Researcher: An arginine on a loop of the bacterial damage-inducible protein DinB reaches both backbone and side chains of a 79-residue minibinder.

The target, DinB, is: MEPLLVEAFRYNKWANLHLLDVCGSFTDEQLQMTAPGTYGTIASTFFHLVAAEQRYLKRLGRGEPQINERNDPFPGIAALRQHAARSGDELIAIAPNVSPDEAHESHTGREGAVKLYSGVVVIQALHHGNDHRTHICTILGHNGLTYGDMDVWAYGDATGGIVRTGAT

The starting binder is: MSEELEKALRELDAELAAQIPDDDDIAYDYYKYHFFRLTRQLVAAETKEQYYQVIEDNARYFTDEQLAAIIELVEKILQ

Computed backbone of the complex, before any changes:
Amino acid sequence: MEPLLVEAFRYNKWANLHLLDVCGSFTDEQLQMTAPGTYGTIASTFFHLVAAEQRYLKRLGRGEPQINERNDPFPGIAALRQHAARSGDELIAIAPNVSPDEAHESHTGREGAVKLYSGVVVIQALHHGNDHRTHICTILGHNGLTYGDMDVWAYGDATGGIVRTGAT
Amino acid sequence: MSEELEKALRELDAELAAQIPDDDDIAYDYYKYHFFRLTRQLVAAETKEQYYQVIEDNARYFTDEQLAAIIELVEKILQ
């Protein structure tokens, strides 16, 4: 039996790639669309989403970031998809072995130095993905575009986590 | 007004984010999350008292320098 956290990160990867596929044929103008109350453009939000996965992986001891939305131009949806497939696989791979109580140092907020536990980093990786995918879908809906189902129910249908046992 | 405030906050975000060291990946993401949340709460506020309450509720997530810049921007817009 695989740990439930593995399934959570399998969904995370699946959802990222499906939404990247939706955006894959967008023009530059469509990639610059926004909506009130969302993070930024579709392009900047996806760049941030995917780049952050690499930073969370670095914090969990897994590789170094290869893209940086702070300093690099938007690399395009196709390039982001390749990065998201990789970071998605790495998050799945590390999930069985994360020690939630392993501490990391960081400097945040007014108080400065904090002790940050890997359990929080893992939760943030999942939450961050869902939050920004919701922002992107909100931009799409606000601008009259459709994006299909990328929620857990669609994942379950696609992967056999929901089995139709009809009764006639 | 709320469109003008949101635009000004996004510009301030870019300035403040650029000051966070490149080697502290958690500090950058922590800042980005809390600034985005602050922006949504400020844009939803309607009164001067509400703007200051939002700033106070979020003050602990920012350095003194960041907080001073946020207060200055809000006061400039509200004058």
């Amino acid at each position: 039996m695989e740990p439930l956290l593995v399934e959570a990160f399998r969904y995370n990867k699946w959802a990222n790639l499906h939404l990247l596929d939706v955006c894959g044929s967008f023009t530059d103008e469509q990639l610059q669309m926004t909506a009130p109350g969302t993070y930024g453009t579709i392009a900047s939000t996806f760049f941030h989403l995917v780049a952050a996965e690499q930073r969370y992986l670095k914090r969990l001891g897994r590789g170094e970031p290869q893209i940086n939305e702070r300093n690099d131009p938007f690399p395009g949806i196709a390039a982001l998809r390749q990065h998201a497939a990789r970071s998605g696989d790495e998050l799945i791979a590390i999930a069985p072995n994360v020690s939630p109580d392993e501490a990391h140092e960081s400097h945040t907020g007014r108080e400065g130095a904090v002790k940050l536990y890997s359990g929080v980093v893992v939760i943030q990786a999942l939450h961050h993905g869902n939050d920004h995918r919701t922002h992107i879908c909100t931009i799409l809906g606000h601008n009259g575009l459709t994006y299909g189902d990328m929620d857990v129910w669609a994942y379950g249908d696609a992967t056999g986590g929901i089995v139709r046992t009809g009764a006639t | 007004m709320s469109e003008e405030l949101e635009k000004a906050l996004r510009e301030l975000d870019a300035e403040l984010a650029a000051q966070i060291p490149d080697d502290d990946d958690i500090a950058y993401d922590y800042y980005k999350y809390h600034f985005f949340r602050l922006t949504r709460q400020l844009v939803a506020a309607e009164t001067k008292e509400q703007y200051y309450q939002v700033i106070e509720d979020n003050a602990r997530y920012f350095t003194d320098e960041q907080l001073a810049a946020i207060i200055e921007l809000v006061e400039k817009i509200l004058q």

Modeller: That is target R70, in a basic site that also includes R55, R59 and R110. Every structure and binding change here is a computational prediction, not an observation.

Researcher: Binder A59, in helix 3, grazes target R110. After A59G, is binding more or less avid?

Modeller: Apparently neither; predicted binding is unchanged, so the start remains the incumbent. The glycine backbone hydrogen-bonds to target R110, to no evident benefit.

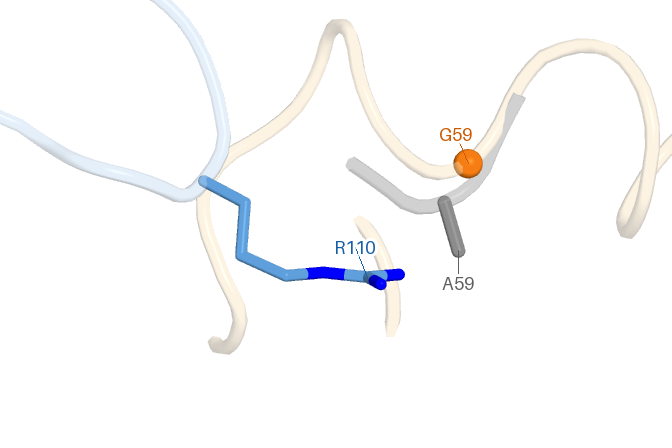
A59G beside target R110, with the old side chain gray, the new one orange and target residues blue. Dashes in these pictures mark polar contacts in a single prediction; the discussion ignores those that don't recur across predictions.

Researcher: Binder D25, in the loop before helix 2, rests against target R55. Does D25G improve recognition?

Modeller: Yes, predicted recognition improves, and D25G is carried forward. Glycine only brushes target R55, while binder Y28 gains contact with target E69. A small, flexible residue may help its neighbours settle.

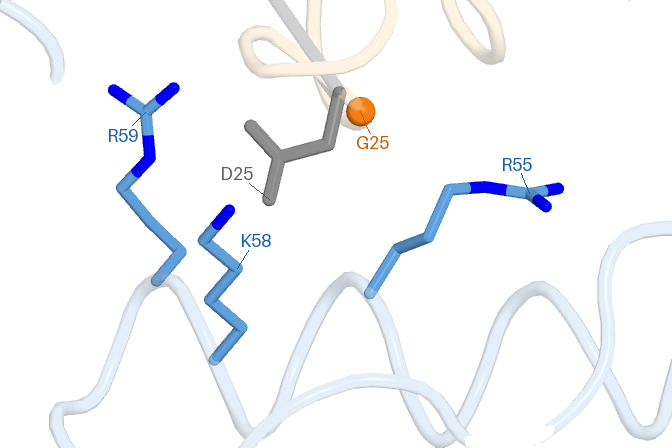
D25G with target R55, K58 and R59.

Researcher: In binder helix 2, A27 skims target S106, H107 and T108, while K32 lies against target Y39 and H48. Does A27Y+K32F bind more tightly than the incumbent?

Modeller: No; predicted binding is far weaker. The candidate has no reliable pose. The aromatic rings may crowd the interface, but neither mutation can be blamed individually.

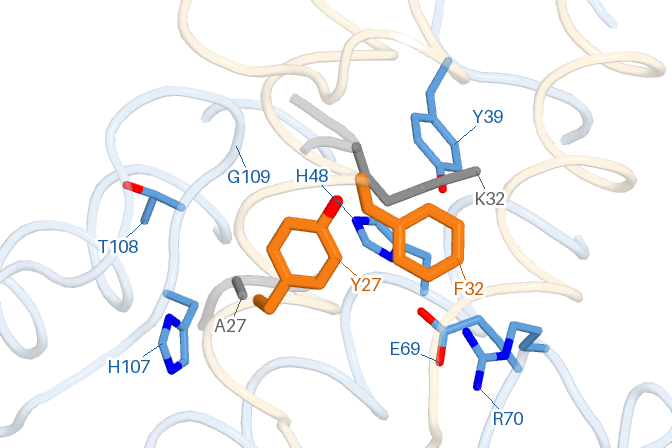
A27Y+K32F with target Y39, H48, E69, R70, H107, T108 and G109.

Researcher: Binder loop residue D22 forms a salt bridge with target R70. True or false: D22W would outperform the incumbent.

Modeller: False, it is expected to underperform. Tryptophan hydrogen-bonds to target R70 through its backbone, which probably cannot make up for the lost charge pair.

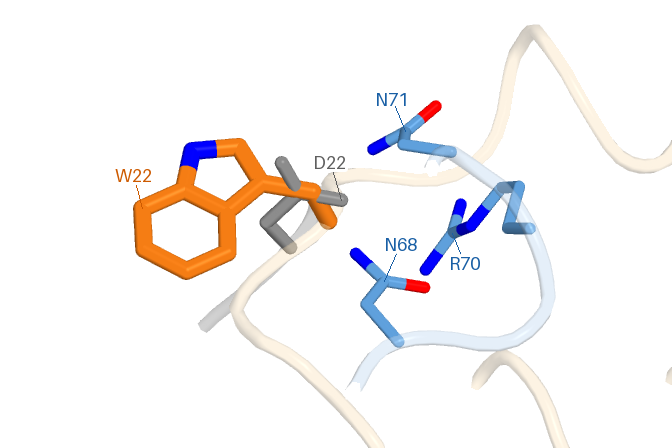
D22W with target N68, R70 and N71.

Researcher: Suppose A27I replaces the binder alanine that skims target S106, H107 and T108. What happens to binding?

Modeller: Predicted binding decreases. Isoleucine packs against target H107, and binder R60 gains a salt bridge to target E111. However, binder D24 loses its hydrogen bond to the target H107 backbone, and binder Y28 and K32 lose contact with target E69 and H48, respectively. The branched side chain may nudge the helix out of place.

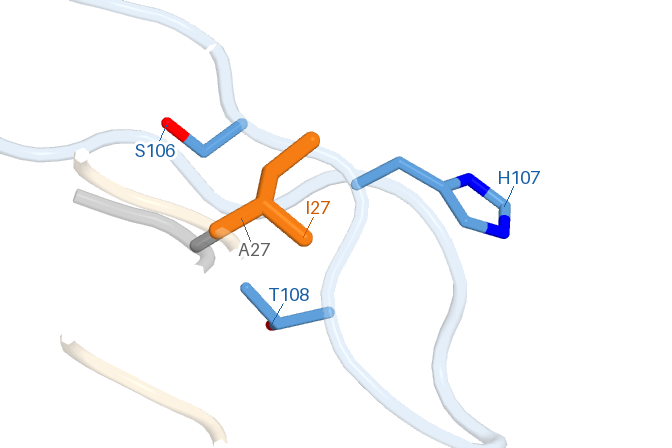
A27I with target S106, H107 and T108.

Researcher: Binder G25 only brushes target R55. After G25Y, is binding more or less avid?

Modeller: Far less avid, the prediction suggests. No dependable pose emerges. Since glycine also beats aspartate, this loop position seems to need smallness or backbone freedom.

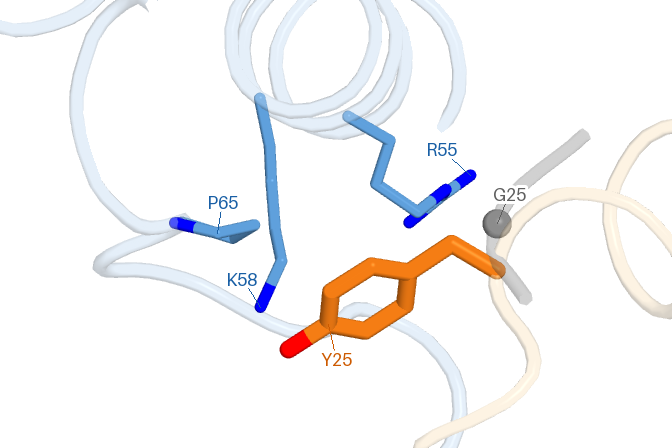
G25Y with target R55, K58 and P65.

Researcher: Back at binder A59, which grazes target R110, does A59L improve recognition?

Modeller: No; modelled recognition is unaffected, and alanine stays. Leucine also scarcely reaches target R110, though binder L67 now leans on that arginine. With glycine and leucine both tying, this side chain seems peripheral.

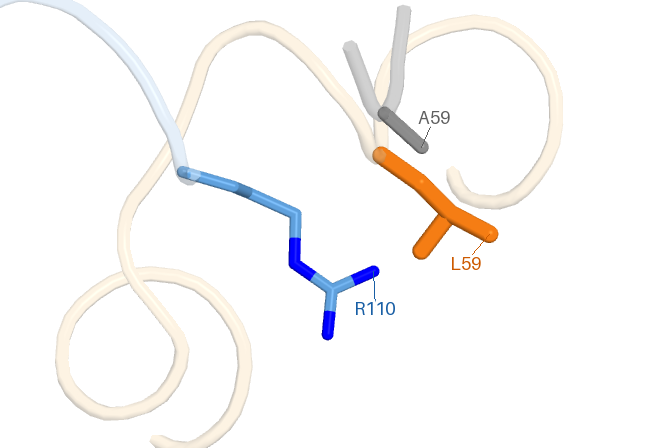
A59L with target R110.

Researcher: Binder loop residue P21 has only a glancing contact with target R70. Does P21K bind more tightly than the incumbent?

Modeller: No; computed binding is weaker. Lysine finds no lasting partner. Binder D22 loses its salt bridge to target R70, binder D24 loses its bond to the target H107 backbone, and binder I26 trades target Y56 for S106. Proline's rigidity may organise this loop.

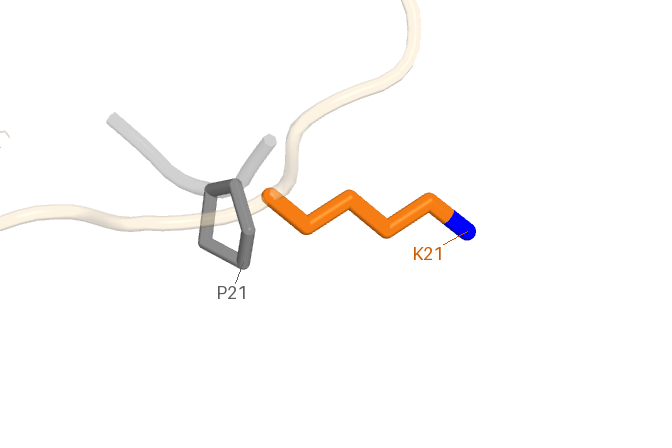
P21K, with no target residue near enough to be drawn.

Researcher: Binder F62, in the loop after helix 3, shares a backbone-to-backbone hydrogen bond with target R110. True or false: F62E would outperform the incumbent.

Modeller: False, it is predicted to underperform. Its pose is too uncertain for contacts to explain why. Placing an acid near an arginine evidently guarantees nothing.

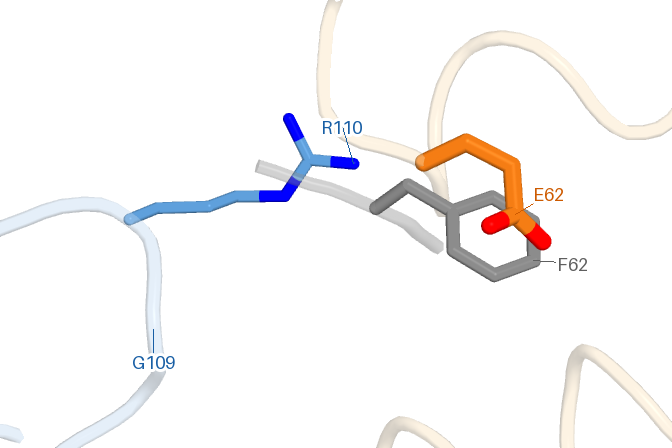
F62E with target G109 and R110.

Researcher: Binder I26, at the start of helix 2, nestles against target Y56, R59 and L116. What happens with I26E?

Modeller: Predicted binding decreases sharply, and no convincing pose remains. That patch probably needs a nonpolar partner, since burying a carboxylate means stripping away its water.

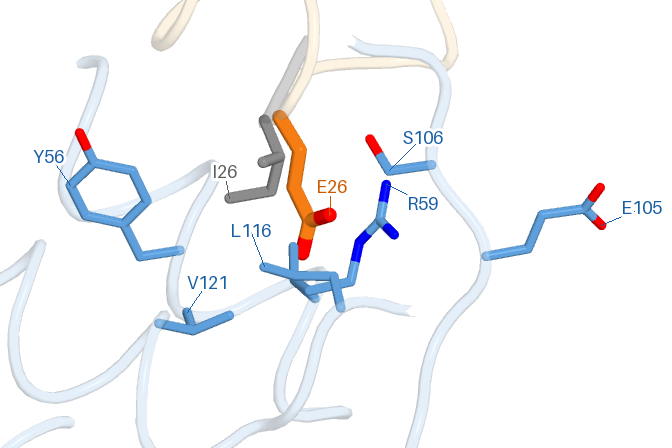
I26E laid onto the earlier design's pose, with target Y56, R59, E105, S106, L116 and V121.

Researcher: Binder Y28, in helix 2, lies against target R55, E69 and R70. After Y28R, is binding more or less avid?

Modeller: Much less avid, by prediction. The candidate cannot be placed with confidence. An aromatic ring can lie against arginines, whereas another positive charge probably repels them.

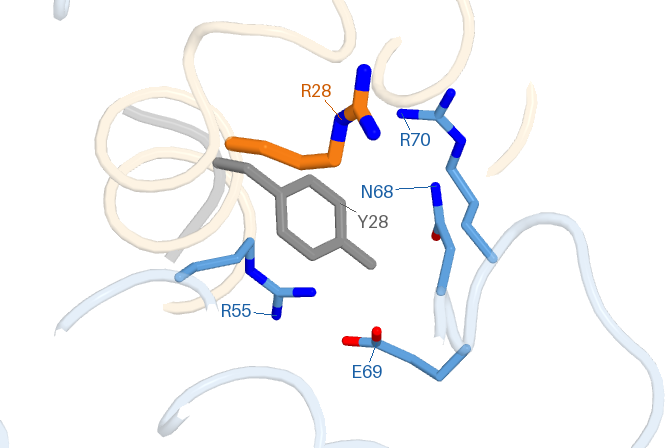
Y28R with target R55, N68, E69 and R70.

Researcher: Binder K32 contacts target Y39 and H48. Does K32D improve recognition?

Modeller: Yes, predicted recognition improves, and K32D joins D25G in the incumbent. Aspartate hydrogen-bonds to both target residues and still packs against Y39, although binder Y28 loses contact with target E69. A short hydrogen-bond acceptor seems to suit this polar spot better than a long cation.

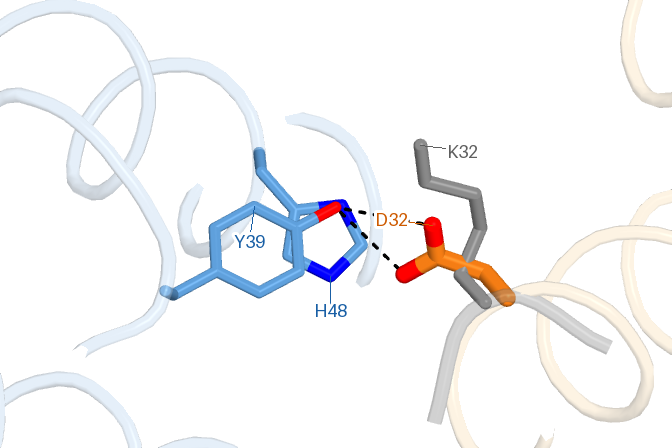
K32D with target Y39 and H48.

Researcher: Binder D22 now hydrogen-bonds to target N71 besides pairing with R70. In this background, does D22W bind more tightly than the incumbent?

Modeller: No; predicted binding is again weaker. Tryptophan now lies against target P65 and N68. Binder D23 gains a salt bridge to target K58 but approaches the like-charged E64, and binder D29 hydrogen-bonds to target Y56. The gains apparently fail to offset losing the old aspartate's contacts and binder D24's bond to the target H107 backbone.

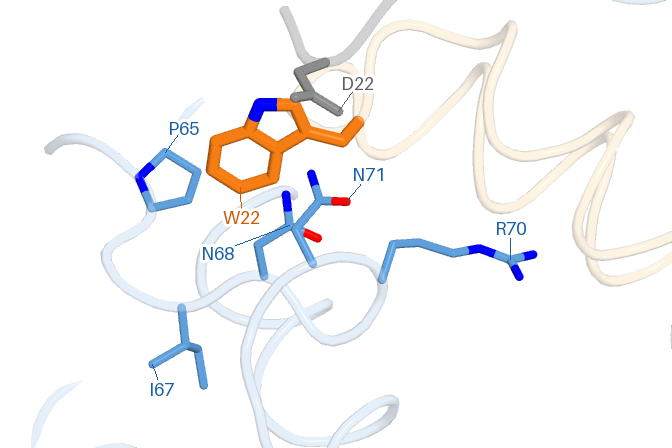
D22W with target P65, I67, N68, R70 and N71.

Researcher: So binder D22 still holds target R70 and N71, and binder A27 skims target S106, H107 and T108. True or false: D22W+A27Q would outperform the incumbent.

Modeller: True, it is predicted to outperform it, and both mutations are kept. Tryptophan rests on target P65 and N68, and glutamine on target H107. Binder D23 pairs with target K58, while binder D24 loses its bond to target S106. Target R70 exchanges hydrogen bonds to the backbone of binder A17 and I20 for a salt bridge with binder D13 and packing against A17.

Because D22W alone loses, A27Q makes the difference in this background, though its effect without tryptophan is unknown. Isoleucine also reaches target H107, so that contact alone is no explanation; a flexible, polar side chain may be easier to accommodate.

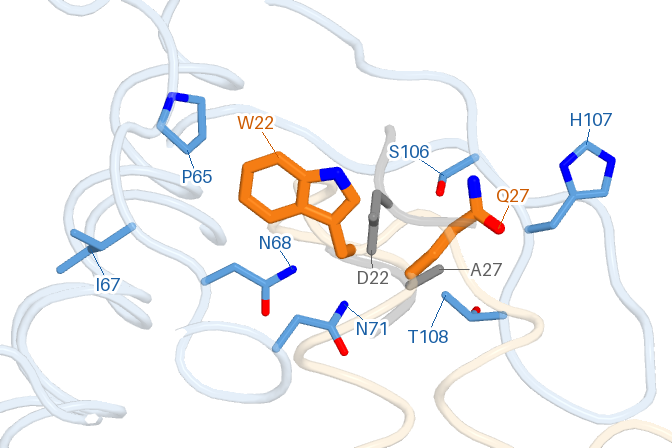
D22W+A27Q with target P65, I67, N68, N71, S106, H107 and T108.

Researcher: Binder Y31, in helix 2, hardly reaches target R70. What happens if Y31E is introduced?

Modeller: Modelled binding decreases greatly. Glutamate merely grazes target T108 and G109. Target R70 returns to its earlier backbone partners and loses binder D13, while binder W22 leaves target P65. The tyrosine may support the binder's own shape, though its slight target contact does not explain so large a drop.

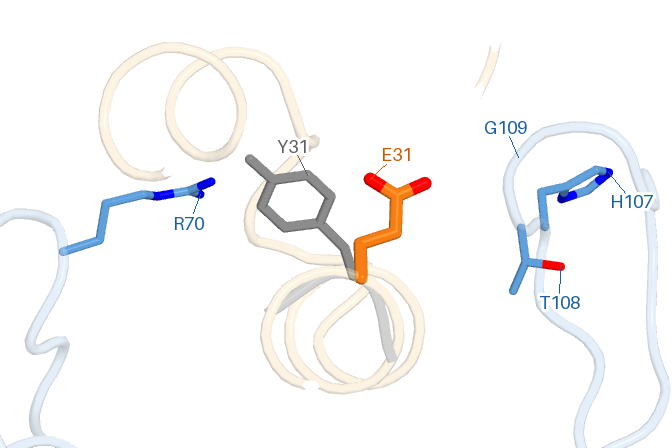
Y31E with target R70, H107, T108 and G109.

Researcher: Binder Y28 now sits against target R55 and R70 and hydrogen-bonds to the latter. After Y28M, is binding more or less avid?

Modeller: Far less avid, as computed. Methionine keeps only the packing against target R70, and binder I26 slips from target R59 and H104 toward Y56. Binder D23 also loses target P65. With arginine failing too, tyrosine's flat ring, and perhaps its hydroxyl, seems important.

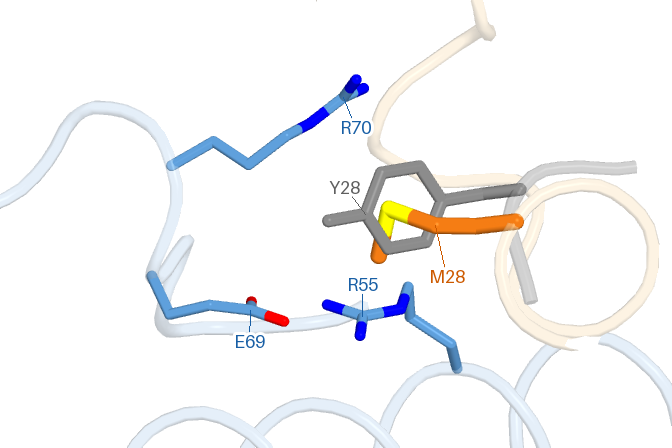
Y28M with target R55, E69 and R70.

Researcher: Binder loop residue D23 pairs with target K58, touches P65 and lies near E64, while binder F62 bonds to the target R110 backbone. Does D23E+F62N improve recognition?

Modeller: No, predicted recognition worsens greatly. Glutamate scarcely touches target K58, whereas asparagine preserves the backbone bond. Binder R60 gains a salt bridge to target E111, and binder I26 loses target H104. The broken lysine pairing or the missing phenyl ring could be responsible, but their effects cannot be separated.

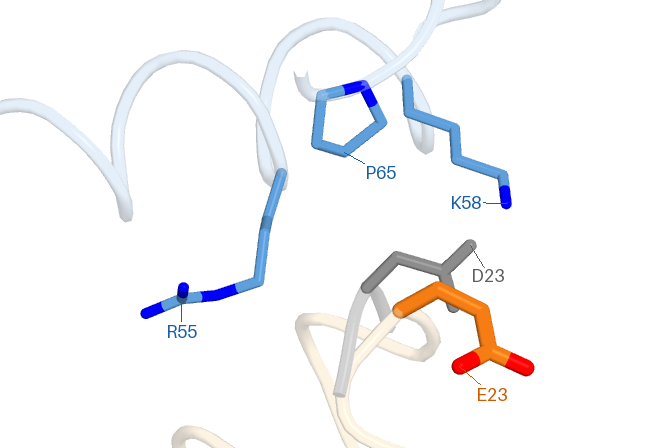
D23E with target R55, K58 and P65.

Researcher: Which design comes out best overall?

Modeller: D22W+D25G+A27Q+K32D, which is predicted to bind far better than the start and has a confidently modelled interface.

Its sequence is: MSEELEKALRELDAELAAQIPWDDGIQYDYYDYHFFRLTRQLVAAETKEQYYQVIEDNARYFTDEQLAAIIELVEKILQ

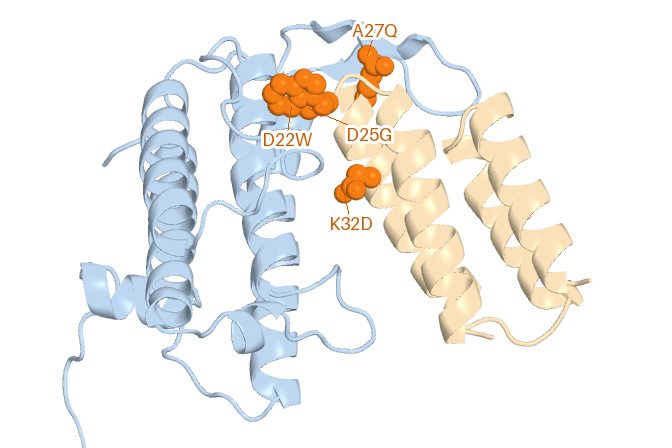
The whole final complex, with the target pale blue, the binder pale orange and side chains that differ from the start as orange spheres.

Researcher: What does this target want from a binder?

Modeller: The predictions favor well-placed acids facing its basic residues: binder D13, D23, D24, D29 and D64 pair with target R70, K58, R59, R55 and R110, respectively. Most of these are supported by modelled contacts alone, as is binder F36 against target T38, Y39 and H135.

Binder helix 2 carries the centre of the interface. There the predictions favor nonpolar I26, aromatic Y28 against the target arginines, and short, acidic D32 for target Y39, H48 and R70. In the preceding binder loop they favor P21 and G25, with W22 coming out ahead only alongside Q27. Binder Y31 and F62 are worth keeping, while position 59 tolerates glycine or leucine.

They disfavor bulk at binder position 25, glutamate at 26, 31 or 62, isoleucine at 27, and losing the ring at 28. They also caution against treating a residue as free to change just because it makes little contact with the target.